An isoleucine near the start of a target helix is the natural place to begin. In the starting design, three greasy binder side chains rest against it, while a binder aspartate hydrogen-bonds to its backbone. It belongs to a core-binding (CB) domain-containing protein from Terriglobia, and the binder is a small three-helix protein. Everything here, structures and outcomes alike, is computed; no experiment has checked any of it.

The target's sequence: MNELVLAKRTSDWRRLKALVLDSVSSPITRRVYNLGLDEFFEWYEQEPRPGFNEATVSAWRVSLETRGLGSISINVRITAVRKLACEAADNGLLAPELAAGITRIKGVKMKGSTSRLYQGHRERLAHHP
The starting binder's sequence: MSEDNLSLGEFLRRNAAAFVQWRRRRGRAFSPSASEDEIGDAFVPFVFSDEIDEAYAEWLAEQ

Structure prediction before any mutation:
């Protein structure tokens, strides 16, 4: 599996970013993708990584939380990386299972609220006597 | 200010204001009780949509 194709060369990052930017026509959206992906690439290159995969993107999300960024700022950045993974997989540059793992990564929530969207596999049956 | 020097966070704050106004003009204002998370959950996909350009242009025209 060629999950390390992104790690070796700066020109490879520019190629992959171009795939994302070429997929959208909105100037504002392109700028958001460009800024978010540039931040990810800079972080990725700060030290050796095991490859472009779920573990690495999760580590990046943690680093954003450690910087104290708000949930919107983190979630926009994660969205950009998910788009990159999709474009890479669509172009044969990333294994589909690696892209699937990355795309399942959710953004962060700022409060400790518990989602009530859980399965609901049972109704509000917490009222079961 | 020059957009070339804005951080992503600063850029997003400007566009979030445009988004909120855009919804209001279309009769879809957020509830007064809407949380920041609810607004953000709607804003994130919007920033990656074609409609963000319209929202920003309209917001600038009102400034």
């Amino acid at each position: 599996m060629n999950e390390l194709v992104l790690a070796k060369r700066t020109s490879d990052w520019r190629r992959l970013k171009a795939l994302v930017l070429d997929s959208v026509s909105s100037p504002i959206t392109r700028r958001v993708y460009n800024l978010g992906l540039d931040e990810f690439f800079e972080w990725y290159e700060q030290e050796p990584r095991p490859g472009f995969n779920e573990a690495t993107v999760s580590a990046w999300r943690v680093s954003l939380e450690t910087r104290g960024l708000g949930s919107i700022s983190i979630n926009v950045r994660i969205t950009a990386v998910r788009k990159l993974a999709c474009e890479a997989a669509d172009n044969g540059l990333l294994a589909p299972e690696l892209a699937a793992g990355i795309t399942r990564i959710k953004g962060v929530k700022m409060k400790g609220s518990t989602s009530r969207l859980y399965q609901g596999h049972r109704e509000r049956l917490a009222h079961h006597p | 200010m020059s957009e070339d020097n804005l951080s992503l966070g600063e850029f997003l704050r400007r566009n979030a204001a445009a988004f909120v106004q855009w919804r209001r003009r279309r009769g879809r204002a957020f509830s007064p009780s809407a949380s920041e998370d609810e607004i953000g959950d709607a804003f994130v996909p919007f920033v990656f949509s074609d409609e963000i350009d319209e929202a920003y242009a309209e917001w600038l025209a009102e400034q």

That isoleucine is the target's Ile28, and the binder residues around it are Phe11, Ile52, Tyr56 and Asp53. Elsewhere, the binder's Leu8, Leu12, Phe43, Val44 and Phe48 cover a mostly hydrophobic surface that includes the target's Val32, Ile72 and Val76. Each round mutates two or three binder residues in the working design, and the changes are kept only if the prediction improves.

If the binder carried Leu8 to Ile and Phe48 to Tyr, would its binding to the target get stronger? No, it is predicted to be far weaker, with no clear pose. Leu8, on the first helix, packs against the target's Val32, Leu35 and Arg77. Phe48, at the end of the second, covers Thr29, Val32, Tyr33, Val76 and Thr79. Tyrosine's added hydroxyl may sit poorly among those greasy neighbors, though the leucine change could matter as much.

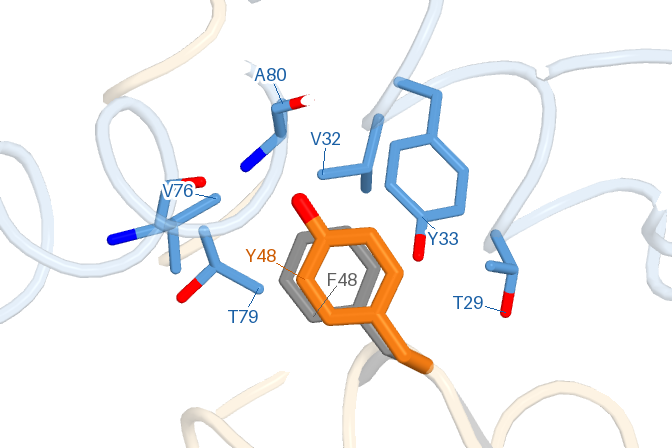
Phe48 to Tyr in close-up, laid onto the earlier pose: old side chain gray, new one orange, and the target's Thr29, Val32, Tyr33, Val76, Thr79 and Ala80 blue. Here and below, any dashes link polar atoms that lie close in one sampled model; the discussion ignores those that don't recur across predictions.

Does the variant with Asp4 to Tyr, Leu6 to Gly and Asp37 to Glu retain, exceed or fall short of the working design's binding? The model expects it to fall far short, and it finds no reliable pose. Asp4 and Leu6, in the opening loop, only graze the target's Arg31. Asp37, on the second helix, lightly meets Ser71, Met110 and Lys111. Such slight contacts don't explain so large a drop.

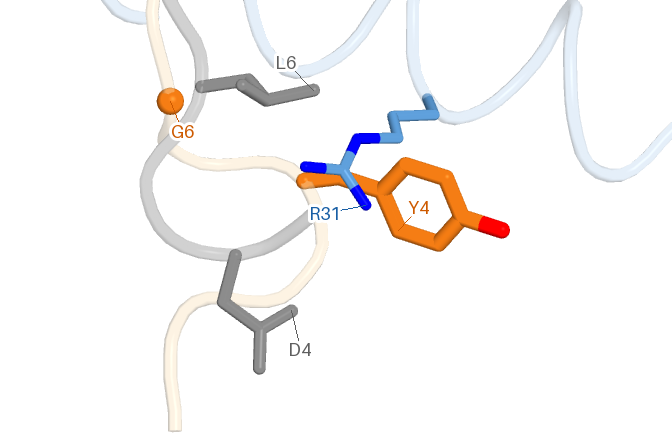
Asp4 to Tyr and Leu6 to Gly, laid onto the earlier pose near the target's Arg31.

How is binding affected by Glu3 to Val, Leu8 to Gln and Phe43 to Leu? Very negatively, by prediction, and the docked arrangement is lost. Glu3's backbone hydrogen-bonds to the target's Arg31, Leu8 packs on Val32, Leu35 and Arg77, and Phe43 lies on Ile72. A likely factor is glutamine's polarity at a largely greasy contact, but the three mutations can't be separated.

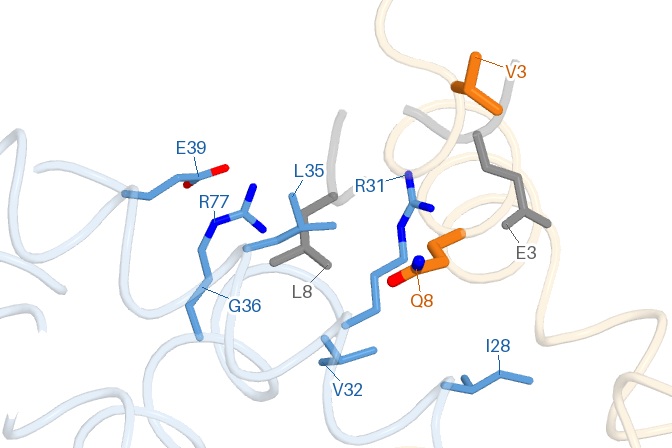
Leu8 to Gln and Glu3 to Val, laid onto the earlier pose, with the target's Ile28, Arg31, Val32, Leu35, Gly36, Glu39 and Arg77.

Do Glu10 to Ala and Val44 to Ile raise, lower or preserve binding to the target? They are predicted to lower it greatly, leaving the pose uncertain. Glu10, on the first helix, has no steady target contact. Val44, on the second, packs on the target's Ile72, Asn75 and Val76. Isoleucine is just as greasy but slightly larger, so tight space is one possible reason; the contacts don't settle it.

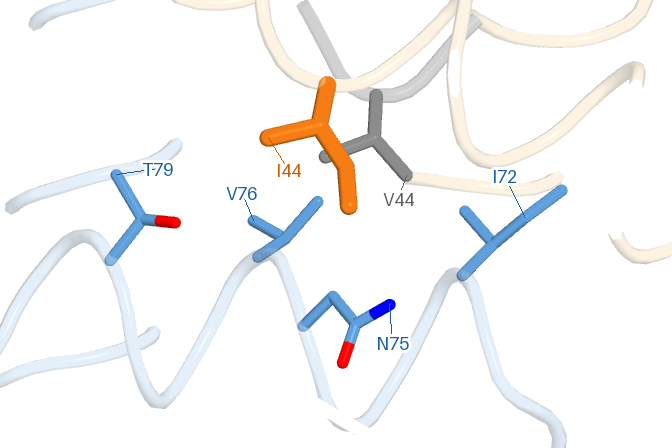
Val44 to Ile beside the target's Ile72, Asn75, Val76 and Thr79.

If the binder carried Leu6 to Phe, Leu12 to Ile and Asp37 to Leu, would it bind more strongly? No, the prediction is much weaker binding, without a dependable pose. Leu6 brushes the target's Arg31, Leu12 packs on Val76 from the first helix, and Asp37 sits lightly by Ser71, Met110 and Lys111. Leucine at 37 gives up a negative charge near a lysine, which may hurt, but the blame could lie with any of the three.

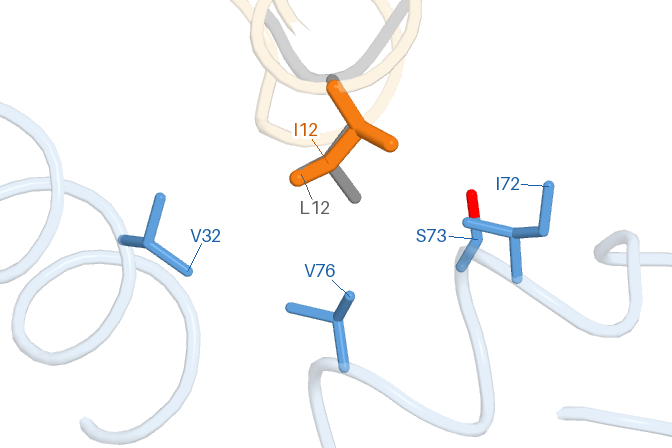
Leu12 to Ile, laid onto the earlier pose, with the target's Val32, Ile72, Ser73 and Val76.

Does the variant with Glu3 to Gln, Gly9 to Gln and Asp53 to Asn match, beat or trail the working design? It trails by a wide margin in the model, which can't place it confidently. Glu3 pairs through its backbone with the target's Arg31, and Gly9 skims Ser73 and Arg77. Asp53, on the third helix, hydrogen-bonds to Ser26 and to the backbone of Ile28. Asparagine is similar in size but uncharged, so the lost charge may matter there.

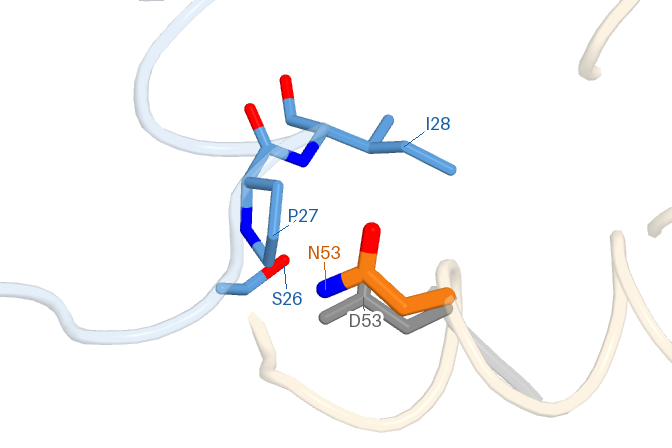
Asp53 to Asn, laid onto the earlier pose, beside the target's Ser26, Pro27 and Ile28.

How is binding affected by Arg25 to Glu and Ile52 to Phe? Strongly for the worse, the model predicts, again with no settled pose. Arg25 has no steady contact with the target, so its reversed charge has no obvious local effect. Ile52, on the third helix, packs on the target's Ile28. Phenylalanine keeps the greasy character but is bulkier, and may not fit.

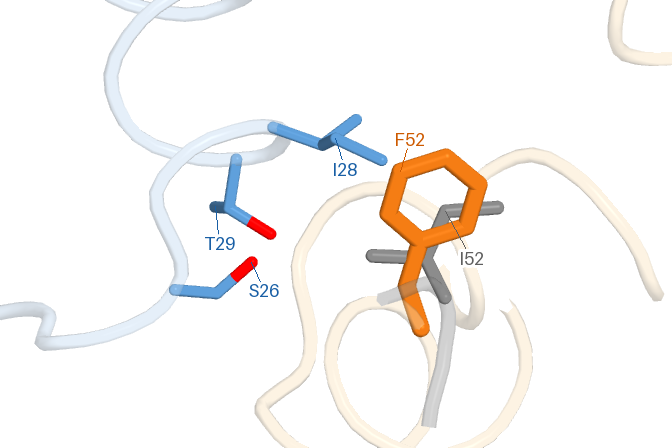
Ile52 to Phe, laid onto the earlier pose, near the target's Ser26, Ile28 and Thr29.

Do Phe11 to Ile, Ser49 to Pro and Asp53 to Glu raise, lower or preserve binding? They lower it sharply, according to the prediction, and the pose is unclear. Phe11 spans the target's Ile28, Arg31 and Val32 from the first helix; Ser49, in a loop, lightly touches Ser26 and Thr29. Asp53 holds its hydrogen bonds to Ser26 and Ile28's backbone. Glutamate keeps the charge on a longer side chain, so length may count at 53 as well.

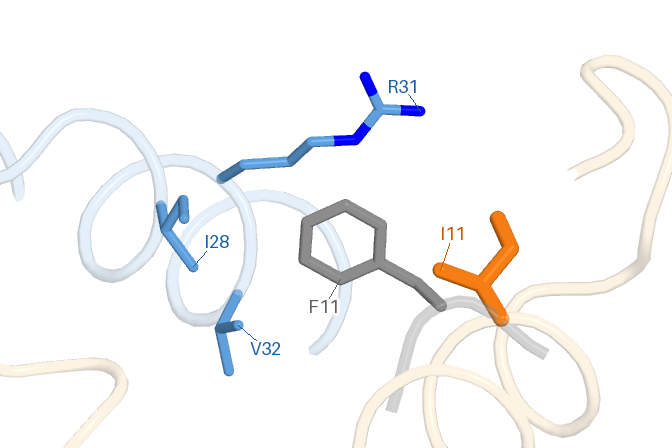
Phe11 to Ile, laid onto the earlier pose, with the target's Ile28, Arg31 and Val32.

If the binder carried Phe48 to Met, Asp53 to Ala and Tyr56 to Arg, would binding get stronger? No, it is predicted to weaken, and the binder adopts a different pose. Met48 now packs on the target's Val32, Leu35, Val76 and Arg77, and its backbone hydrogen-bonds to Arg77. Ala53 and Arg56 keep no steady contact, whereas Asp53 had bonded to Ser26 and Ile28, and Tyr56 had packed on Ile28. Losing those contacts plausibly outweighs what methionine gains.

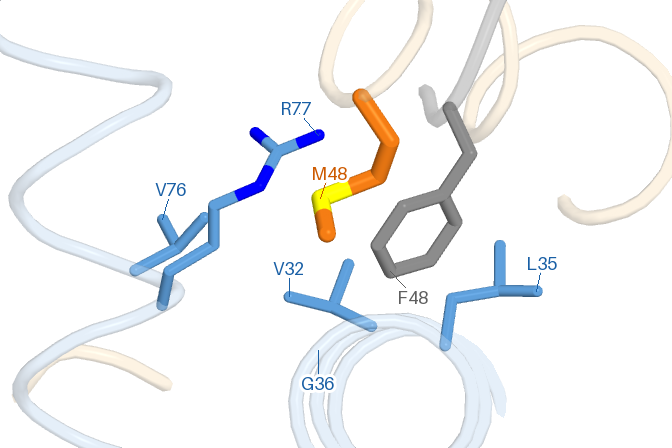
Phe48 to Met, with the old binder laid onto the new pose, near the target's Val32, Leu35, Gly36, Val76 and Arg77.

Does the variant with Leu12 to Tyr, Asp37 to Gln and Phe43 to Tyr retain, exceed or fall short of the working design's binding? It falls far short in the prediction, with no trustworthy pose. Leu12 packs on the target's Val76 and Phe43 on Ile72, while Asp37 only grazes Ser71, Met110 and Lys111. Both tyrosines bring a polar hydroxyl to a greasy contact, a possible reason for the loss.

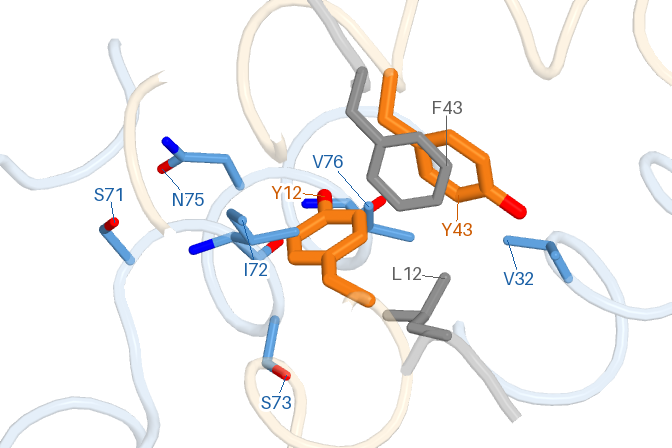
Leu12 to Tyr and Phe43 to Tyr, laid onto the earlier pose, by the target's Val32, Ser71, Ile72, Ser73, Asn75 and Val76.

How is binding affected by Phe43 to Trp and Asp53 to Ile? Badly: the model predicts a large loss and no firm pose. Phe43 packs on the target's Ile72, where tryptophan is aromatic but bigger. Asp53 bonds to Ser26 and to Ile28's backbone, and isoleucine's side chain can't form hydrogen bonds. That second loss is the plainer explanation, though it isn't isolated.

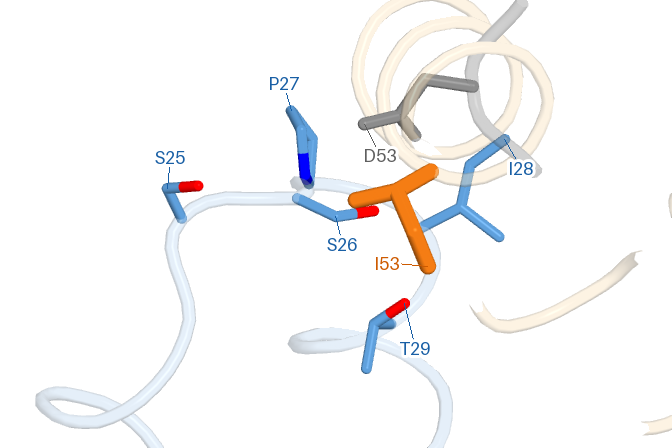
Asp53 to Ile, laid onto the earlier pose, beside the target's Ser25, Ser26, Pro27, Ile28 and Thr29.

Do Phe48 to Asn, Ile52 to Tyr and Asp53 to Ile raise, lower or preserve binding? They are expected to lower it greatly, and no pose stands out. Phe48 covers the target's Thr29, Val32, Tyr33, Val76 and Thr79; Ile52 packs on Ile28; Asp53 bonds to Ser26 and Ile28's backbone. Isoleucine again removes the hydrogen-bonding side chain at 53, so this round says little about asparagine at 48 alone.

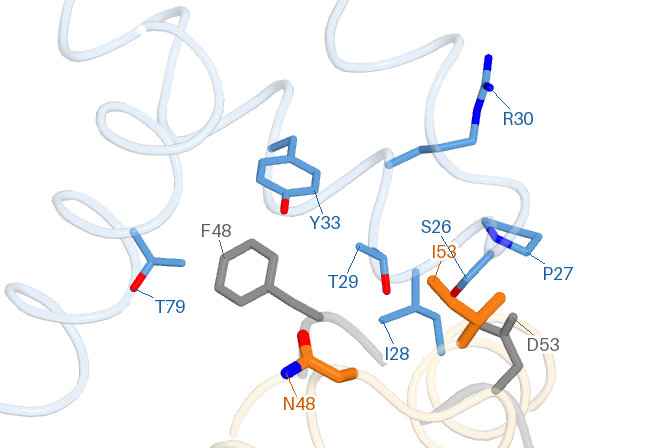
Phe48 to Asn and Asp53 to Ile, laid onto the earlier pose, with the target's Ser26, Pro27, Ile28, Thr29, Arg30, Tyr33 and Thr79.

If the binder carried Glu3 to Met, Gly40 to Ala and Phe43 to Gln, would it hold the target more tightly? No, much less tightly by prediction, with its placement unresolved. Glu3's backbone bonds to the target's Arg31, Gly40 barely meets Ile72, and Phe43 packs on that same isoleucine. Glutamine swaps a greasy ring for a polar chain, which probably suits Ile72 poorly.

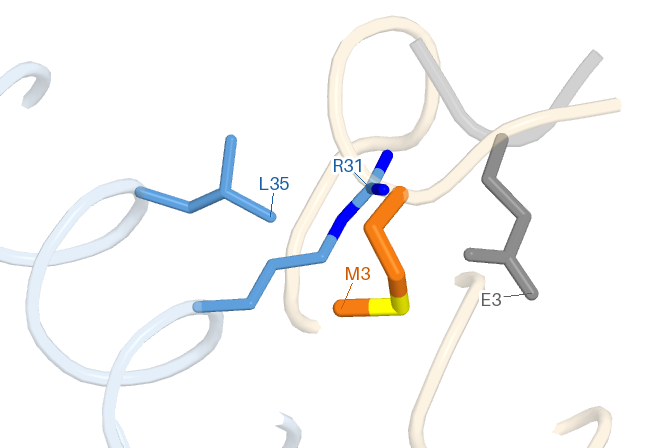
Glu3 to Met, laid onto the earlier pose, near the target's Arg31 and Leu35.

Does the variant with Ala16 to Val and Phe48 to Ser retain, exceed or fall short of the working design's binding? It is predicted to exceed it by far, and both mutations are carried forward. Ala16, on the first helix, had no steady contact; Val16 packs on the target's Ile72. Ser48 gives up phenylalanine's broad packing but hydrogen-bonds to Tyr33. Elsewhere, Leu12 now reaches Val32, Asp37 bonds to Met110's backbone and Asp50 to Ser25, while Val44 loses Val76. A small polar residue may suit the spot near Tyr33, but the two mutations share the credit.

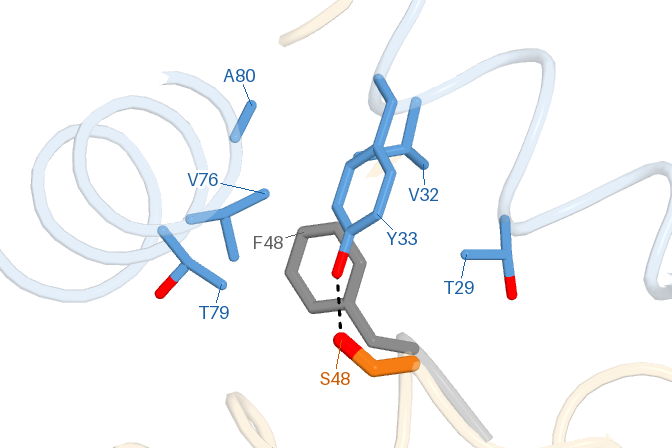
Phe48 to Ser, with the target's Thr29, Val32, Tyr33, Val76, Thr79 and Ala80.

How is binding affected by Phe11 to Glu, Leu12 to Asp and Glu36 to Tyr? Very poorly, the model predicts, and the pose is lost. Phe11 packs on the target's Ile28, Arg31 and Val32, and Leu12 now covers Val32, Ser73 and Val76. Glu36, on the second helix, lies against Ile72 and Met110. Putting two negative charges on a largely greasy surface is the likeliest trouble.

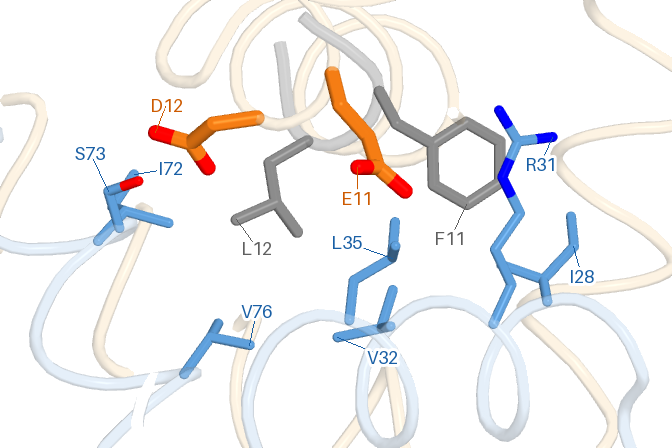
Leu12 to Asp and Phe11 to Glu, laid onto the earlier pose, by the target's Ile28, Arg31, Val32, Leu35, Ile72, Ser73 and Val76.

Do Asp4 to His, Asn15 to Leu and Ser49 to Thr raise, lower or preserve binding? They raise it, by prediction, and all three join the working design. His4 still only grazes the target's Arg31, and Thr49 still lightly touches Ser26 and Thr29. Asn15, on the first helix, barely met Ile28, whereas Leu15 packs on it. That greasy match is the clearest gain, though the other two may contribute.

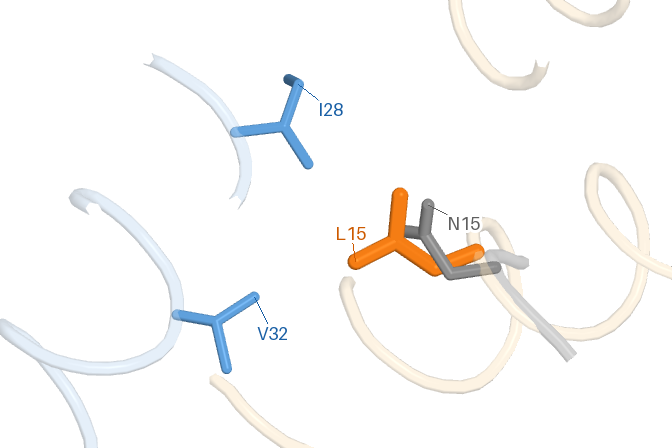
Asn15 to Leu beside the target's Ile28 and Val32.

If the binder carried Glu3 to Tyr and Phe43 to Leu, would its binding get stronger? No, the prediction is far weaker binding and no convincing pose. Glu3 now forms a salt bridge with the target's Arg31 besides its backbone hydrogen bond, and Phe43 packs on Ile72 and Val76. Tyrosine can't replace the negative charge, and leucine lacks the ring; either could be responsible.

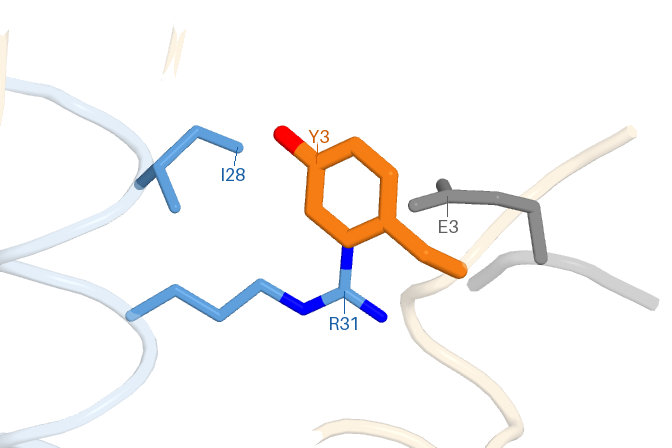
Glu3 to Tyr, laid onto the earlier pose, with the target's Ile28 and Arg31.

The overall best is therefore the working design with His4, Leu15, Val16, Ser48 and Thr49, predicted to bind far better than the start.

Its sequence: MSEHNLSLGEFLRRLVAAFVQWRRRRGRAFSPSASEDEIGDAFVPFVSTDEIDEAYAEWLAEQ

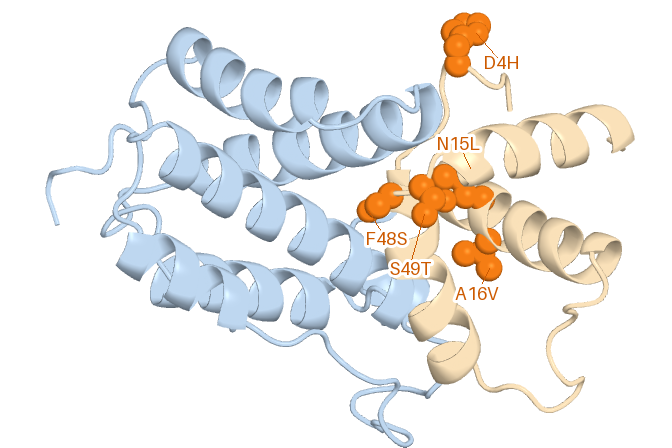
The whole final complex, target pale blue and binder pale orange, with the side chains that differ from the start as orange spheres.

What does this target want from a binder? The predictions favor a greasy first helix, with Leu8, Phe11, Leu12, Leu15 and Val16 spread over the target's Ile28, Val32, Leu35, Ile72 and Val76. On the second helix, they favor Phe43 against Ile72 and Val76: leucine, tyrosine, tryptophan and glutamine all appear in losing combinations there. Val44 and Val47 add packing nearby, and Ser48 pairs with Tyr33.

Around Ile28, the third helix does best with Ile52 and Tyr56 for packing and Asp53 for hydrogen bonds. Every substitution tried at 53 comes with a predicted loss, including the close relatives asparagine and glutamate. Negative charge also has its places: Glu3 by Arg31, and Asp37 and Asp41 by Lys109, where Asp41 forms a salt bridge.

What to avoid, on these predictions, is charge or polarity in the greasy patch, extra bulk at 52, and the loss of the acids at 3 and 53. Because every round combines mutations, these are leanings rather than proven rules for single positions.